The binder covers a patch on a helix-hairpin-helix domain-containing protein from Rhizobium sp. P32RR-XVIII, where a tryptophan lies beside a glycine-containing loop and a lysine-bearing helix. Every structure and binding effect described here is computed, and none is measured.

Target sequence: MPRSSQSSMKTGQKDNRDPPVTSYLPGWVARALAANGIRRLAEAASMSDADLLKLPGIGKASVKLIRSASRKSRREHRGQTSGTTT

Starting binder, a 92-residue miniprotein: SQRVYDELAEEAVDIAEEILERYGEPRAAAALYRVGAALDQIAGNRDIGAMSRRRRRRRAIRALRRFIRRNRGSRRRRLVRRARRLLRRLLQ

Modelled complex:
């Protein structure tokens, strides 16, 4: 079988493994990040506050939201699937 | 001056985050996210023109007043008080 996307990963891990910025962030933050070439939440979360603040359209509130989103994503990966929220 | 908009945007987002995390009310949180968005775009855009800044500030004020009006009698009285304080600062 293919060694890439195995079926055993259906337990919700792939849904949250590498979420895009649109999954956990308000639209305006996601758009500002995308305009700067940042499409993955993990990429944004890996940047320092100072580097994020240099991006056009990103202020301290956006930075705080990025950190909050990263924390939520990591928590959901650890042992909880997000398959029942509506 | 830009520092003030950063502070107010952060407070709006803090309120929105608490609404979402503790009460699970995405529509109420969305109003505060719109406030935060408008203010953060002022703070984060060095080249923002005076007319654009004034327009975004007005949008933030409108969204904030709507939030306060719609949530006046809710269990979240402490958060509404914070929103009123934010509005007072924004109007100065």

The binder's first helix places Asp6 and Glu10 against target Lys60, Val13 against Leu65, and Asp14 in a salt bridge with Lys64. Its second helix meets target Trp28 through Tyr33, Ala37 and Gln41, while binder Asp40, Gly44 and Asn45 hydrogen-bond to the target between Gly57 and Ser62.

Each step mutates the binder and is compared with the parent sequence, the best design so far, which is retained unless stated otherwise.

## Step 1: Positions 21 and 37

The pair p.Glu21Lys and p.Ala37Ile brings a large predicted loss. Binder Glu21 has no steady target contact, but Ala37 rests on target Trp28, where a branched side chain may be crowded. The variant has no reliable pose, and neither mutation can be blamed alone.

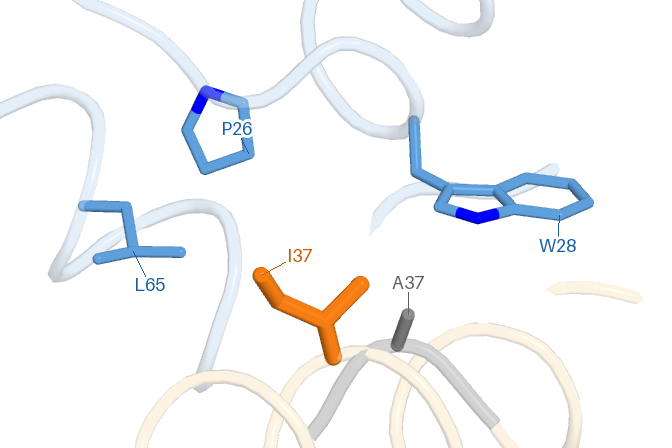
Binder p.Ala37Ile near target Pro26, Trp28 and Leu65, with the old side chain gray, the new one orange and target residues blue. The close-ups each come from a single predicted structure, whose polar contacts are dashed; the discussion ignores those that don't recur across predictions.

## Step 2: Positions 10, 33 and 40

With p.Glu10Asp, p.Tyr33Ala and p.Asp40Ile, the binder is predicted to bind far worse. Three contacts change together: Glu10 on target Lys60, Tyr33 on Pro26 and Trp28, and Asp40's hydrogen bonds to Ser62 and the backbone of Gly59, Lys60 and Ala61. No dependable complex emerges to separate their effects.

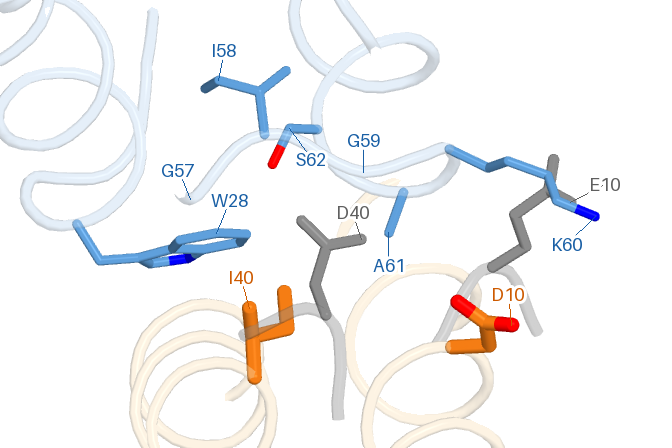
Binder p.Asp40Ile and p.Glu10Asp with target Trp28 and Gly57 through Ser62.

## Step 3: Positions 6, 10 and 37

Combining p.Asp6Glu, p.Glu10Ala and p.Ala37Ser underperforms badly in silico, leaving the pose uncertain. Lengthening Asp6 could misplace its hydrogen bond to the target's Lys60 backbone. Alanine offers Lys60 less surface than Glu10 does, and serine puts a hydroxyl against target Trp28.

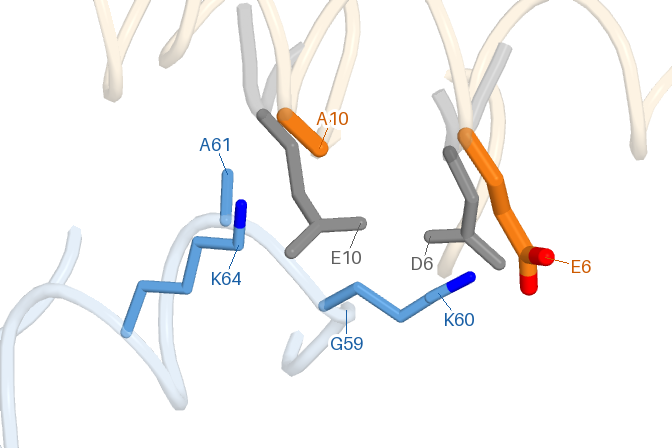
Binder p.Glu10Ala and p.Asp6Glu beside target Gly59, Lys60, Ala61 and Lys64.

## Step 4: Positions 9, 40 and 44

Together, p.Ala9Trp, p.Asp40Glu and p.Gly44Leu are predicted to be strongly deleterious. All add bulk: where Ala9 grazes target Ala61, within Asp40's hydrogen-bond network, and where Gly44 bonds backbone to backbone with target Gly57. Crowding is plausible, though no trustworthy pose confirms it.

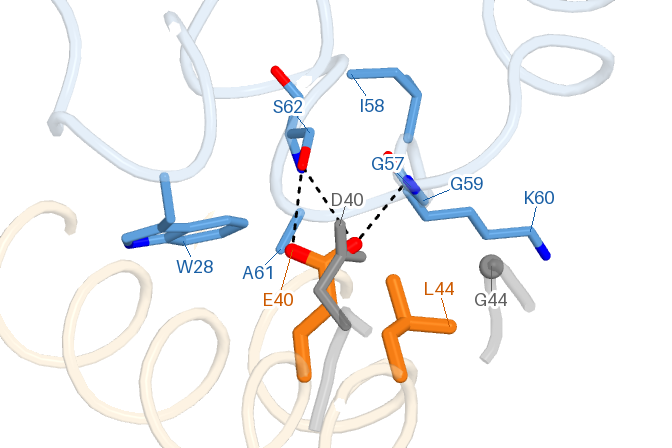
Binder p.Asp40Glu and p.Gly44Leu with target Trp28 and Gly57 through Ser62.

## Step 5: Position 14

The mutation p.Asp14Ser is predicted to be about neutral. The salt bridge to target Lys64 disappears and serine only brushes that lysine, while binder Val13 now packs against it. The bridge seems dispensable here, perhaps because the new packing compensates.

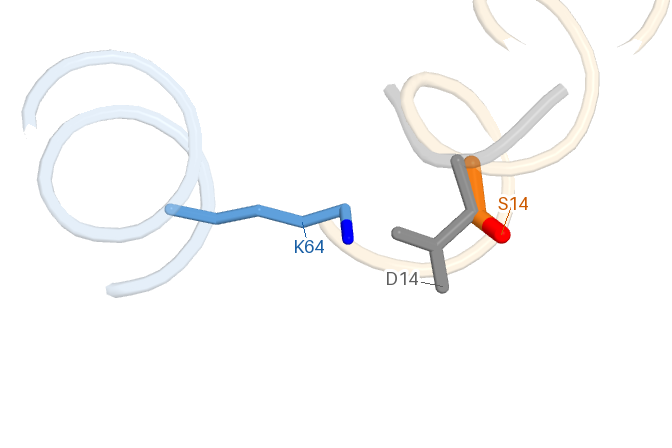
Binder p.Asp14Ser next to target Lys64.

## Step 6: Position 40

On its own, p.Asp40Ser is far inferior by the score and cannot be placed with confidence. Aspartate hydrogen-bonds to four consecutive target residues, Gly59 through Ser62. Serine is probably too small to maintain that network or offer other contacts in exchange.

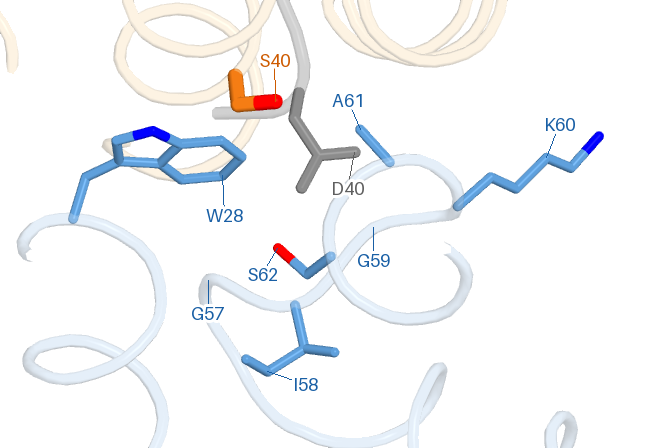
Binder p.Asp40Ser facing target Trp28 and Gly57 through Ser62.

## Step 7: Positions 10, 17 and 45

A large predicted loss follows p.Glu10Trp, p.Glu17Asp and p.Asn45Ser, and the pose is unresolved. Tryptophan may be too bulky beside target Lys60, and serine may miss Asn45's hydrogen bond to the target's Gly57 backbone. Binder Glu17 has only glancing contact with Leu65 and Ser68 to lose.

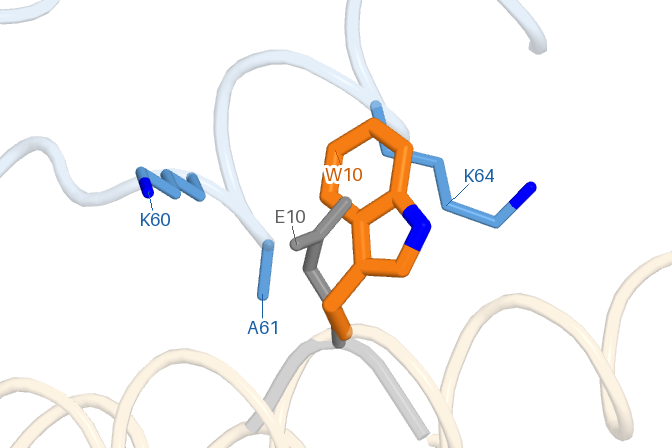
Binder p.Glu10Trp near target Lys60, Ala61 and Lys64.

## Step 8: Positions 9 and 17

The variant carrying p.Ala9Tyr and p.Glu17Ile is predicted to bind much worse. Both original residues lie at the margin, Ala9 by target Ala61 and Glu17 by Leu65 and Ser68. Slight contact need not mean spare room for a ring, but without a credible pose the cause stays open.

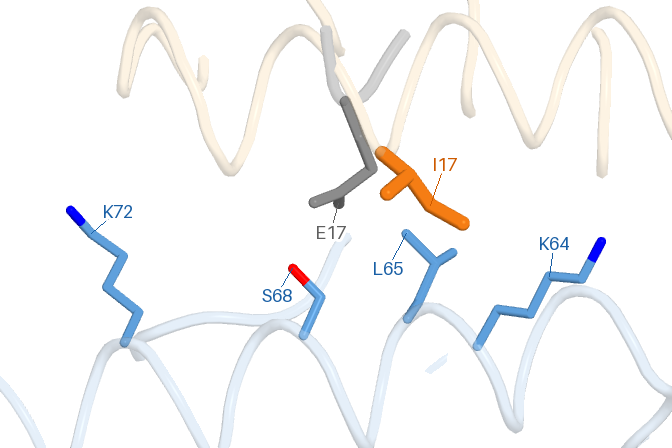
Binder p.Glu17Ile near target Lys64, Leu65, Ser68 and Lys72.

## Step 9: Positions 9, 10 and 22

The trio p.Ala9Asp, p.Glu10Asp and p.Arg22Asn underperforms in silico, with no reliable pose. Binder Arg22 makes no steady target contact. The other two mutations put short carboxylates near target Lys60 and Ala61, where shedding their water could be costly.

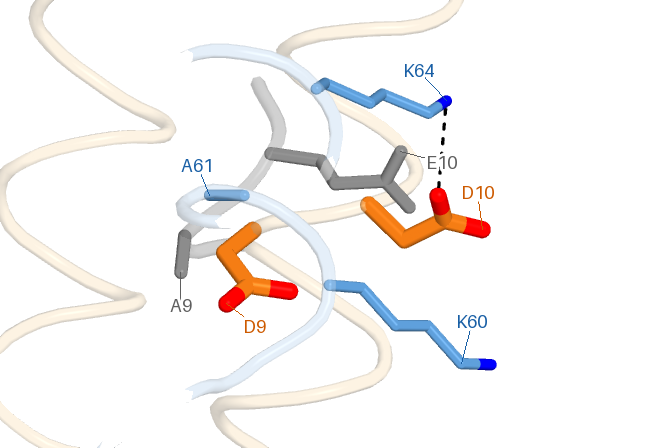
Binder p.Glu10Asp and p.Ala9Asp beside target Lys60, Ala61 and Lys64.

## Step 10: Positions 14, 21 and 40

Introducing p.Asp14Glu, p.Glu21Tyr and p.Asp40Asn gives a design inferior by the score. Glu14 touches target Lys64 without the salt bridge, and Tyr21 reaches Lys72. Asn40 lies against target Trp28 in place of the old hydrogen-bond network, and binder Gly44 loses its bond to Gly57. The new packing apparently fails to repay the lost polar contacts.

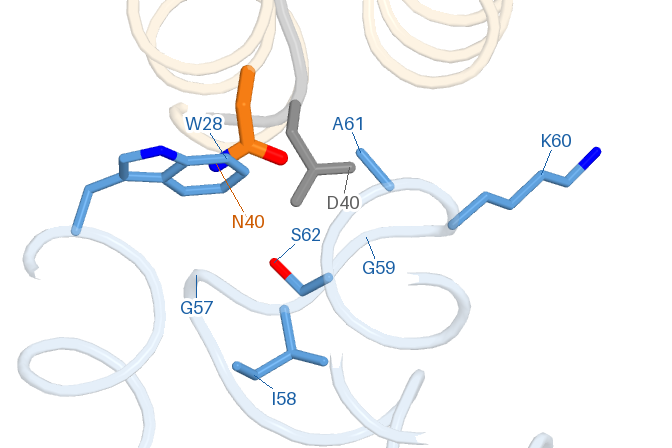
Binder p.Asp40Asn with target Trp28 and Gly57 through Ser62.

## Step 11: Position 10

The single mutation p.Glu10Val yields a large predicted gain and is carried into the parent sequence. Glutamate packs only on target Lys60, whereas valine also covers Ala61. A compact hydrophobic group probably suits alanine's methyl and lysine's hydrocarbon stem. A neighbouring lysine does not always call for an acid.

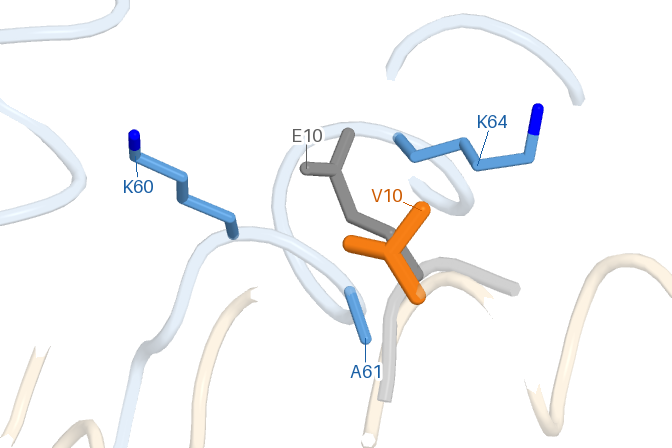
Binder p.Glu10Val beside target Lys60, Ala61 and Lys64.

## Step 12: Positions 9, 14 and 17

Adding p.Ala9Asn, p.Asp14Glu and p.Glu17Ala is predicted to be severely deleterious, and the placement becomes unreliable. Binder Asp14 packs and pairs with target Lys64, while Ala9 and Glu17 merely skim Ala61 and Leu65. Since step 5 tolerates losing the salt bridge, these contacts do not readily explain so large a drop.

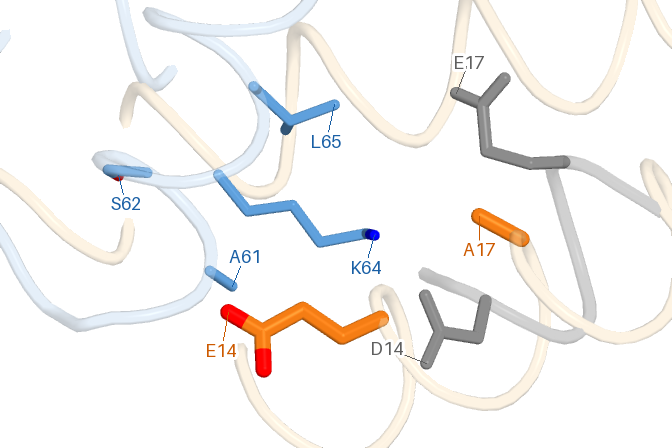
Binder p.Asp14Glu and p.Glu17Ala, overlaid on the parent sequence's pose, near target Ala61, Ser62, Lys64 and Leu65.

## Step 13: Position 9

By itself, p.Ala9Phe is predicted to bind far worse, with no convincing pose. Alanine only just reaches target Ala61, yet a ring seems not to fit. Every replacement tried here is larger and appears in a losing variant, although only this one is tested alone.

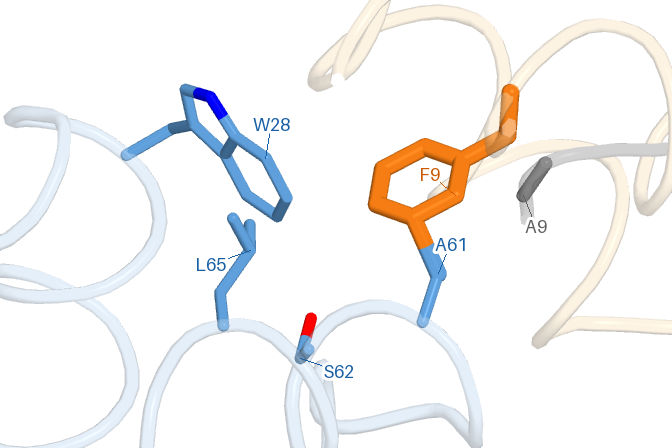
Binder p.Ala9Phe near target Trp28, Ala61, Ser62 and Leu65.

## Step 14: Positions 40 and 45

The design with p.Asp40Ile and p.Asn45Asp outperforms the parent sequence in silico and replaces it. The pose shifts. Ile40 trades aspartate's hydrogen bonds for packing on target Val29, Ala61 and Leu65, and loop residue 45 leaves Gly57 for Trp28. Binder Asp6 gains contact with Gly59 and a hydrogen bond to the Ala61 backbone, and Glu17 forms a salt bridge with target Arg71. The Ala37 contact with Trp28 and the Gly44 bond to Gly57 are lost.

Hydrophobic burial plausibly replaces the polar network, but the credit belongs to the pair. Ile40 also appears in step 2 among different companions, so context matters.

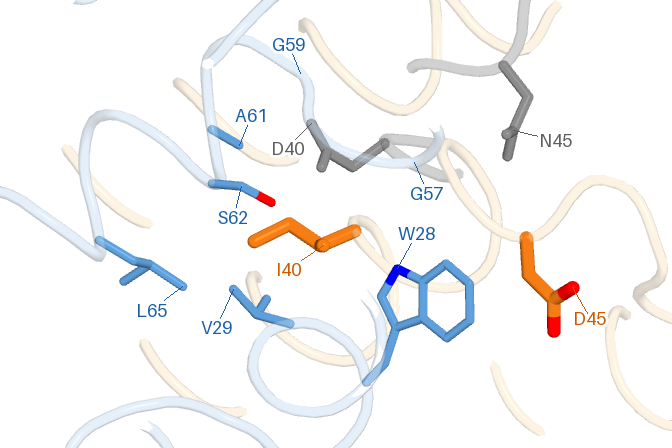
Binder p.Asp40Ile and p.Asn45Asp among target Trp28, Val29, Gly57, Ala61 and Leu65.

## Step 15: Positions 17, 19 and 50

The set p.Glu17Asp, p.Ile19Leu and p.Ala50Pro is superior by the score, and all three join the parent sequence. Asp17 keeps glutamate's hydrogen bond to target Ser68 and salt bridge to Arg71, and binder Glu21 gains a bridge to Arg75. Positions 19 and 50 have no steady target contact before or after. The added bridge may explain the improvement, but which mutation brings it about is unknown.

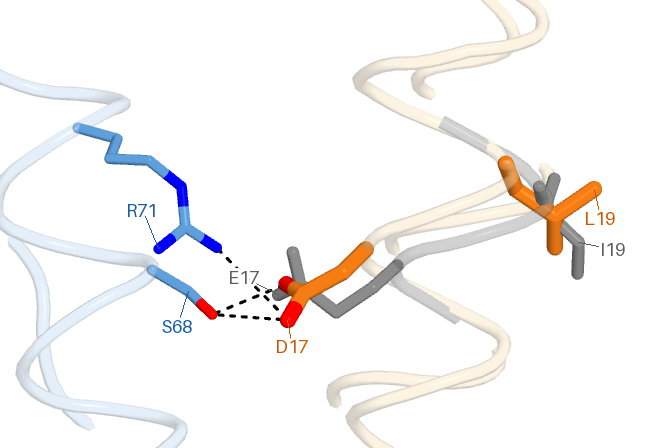
Binder p.Glu17Asp and p.Ile19Leu with target Ser68 and Arg71.

## Step 16: Positions 13, 20 and 21

Making p.Val13Ala, p.Leu20Glu and p.Glu21Lys causes a large predicted loss and leaves no dependable pose. Alanine trims Val13's packing on target Lys64 and Leu65, and position 20, which grazes Arg75, becomes charged. Lysine reverses the charge that lets Glu21 pair with target Arg71 and Arg75. Any of these could contribute.

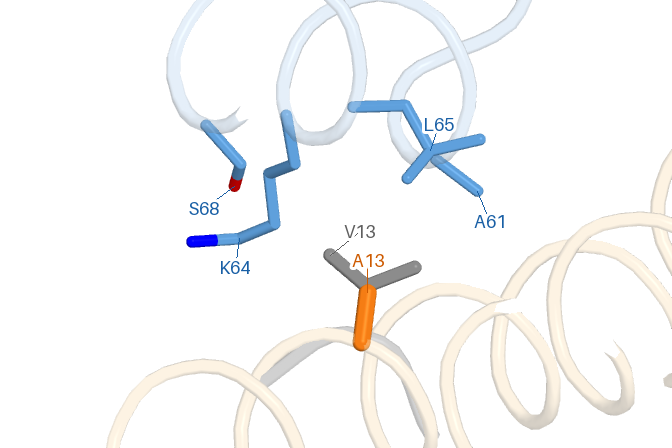
Binder p.Val13Ala, overlaid on the parent sequence's pose, near target Ala61, Lys64, Leu65 and Ser68.

## Step 17: Positions 10, 14 and 45

With p.Val10Ile, p.Asp14Ala and p.Asp45Gln, the binder underperforms heavily in silico and its placement is uncertain. Isoleucine may overfill Val10's site against target Lys60, Ala61 and Lys64. Alanine cannot form the Lys64 salt bridge, and glutamine may disturb Asp45's packing on target Trp28. Their shares cannot be separated.

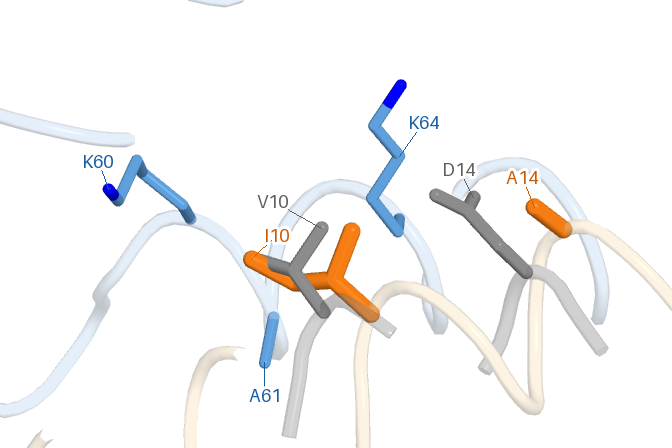
Binder p.Val10Ile and p.Asp14Ala beside target Lys60, Ala61 and Lys64.

## What the target wants

The best design comes from step 15 and carries p.Glu10Val, p.Glu17Asp, p.Ile19Leu, p.Asp40Ile, p.Asn45Asp and p.Ala50Pro. It is predicted to bind far better than the starting binder, with a confidently modelled interface.

Final sequence: SQRVYDELAVEAVDIADELLERYGEPRAAAALYRVGAALIQIAGDRDIGPMSRRRRRRRAIRALRRFIRRNRGSRRRRLVRRARRLLRRLLQ

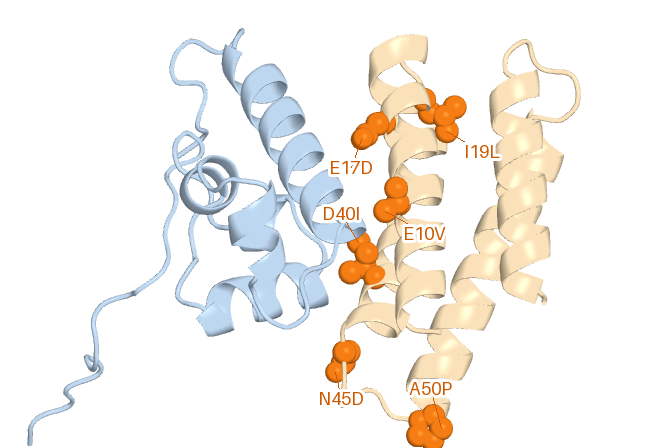
The final complex, with the target pale blue, the binder pale orange and side chains that differ from the start as orange spheres.

The predictions favor a hydrophobic centre. Binder Val10, the only gain traced to one mutation, covers target Lys60, Ala61 and Lys64. Val13 packs on Lys64 and Leu65, and Ile40, accompanied by Asp45, now lies against Trp28, Ala61 and Leu65. Around them, binder Tyr33 meets target Leu65, Ala37 meets Pro26, and Gln41 and Asp45 rest on Trp28.

They also favor acids along the binder's first helix: Asp6 for the target backbone at Lys60 and Ala61, Asp17 for Ser68 and Arg71, and Glu21 for Arg71 and Arg75. Asp14 pairs with Lys64, though serine serves about equally in the starting design.

The clearest things to avoid are an aromatic ring at binder position 9 and, in the starting pose, serine at 40. With less certainty, because the evidence comes from combined mutations, the predictions also discourage enlarging Val10 or Ala37, shrinking Val13 or Tyr33, and placing a positive charge at 21.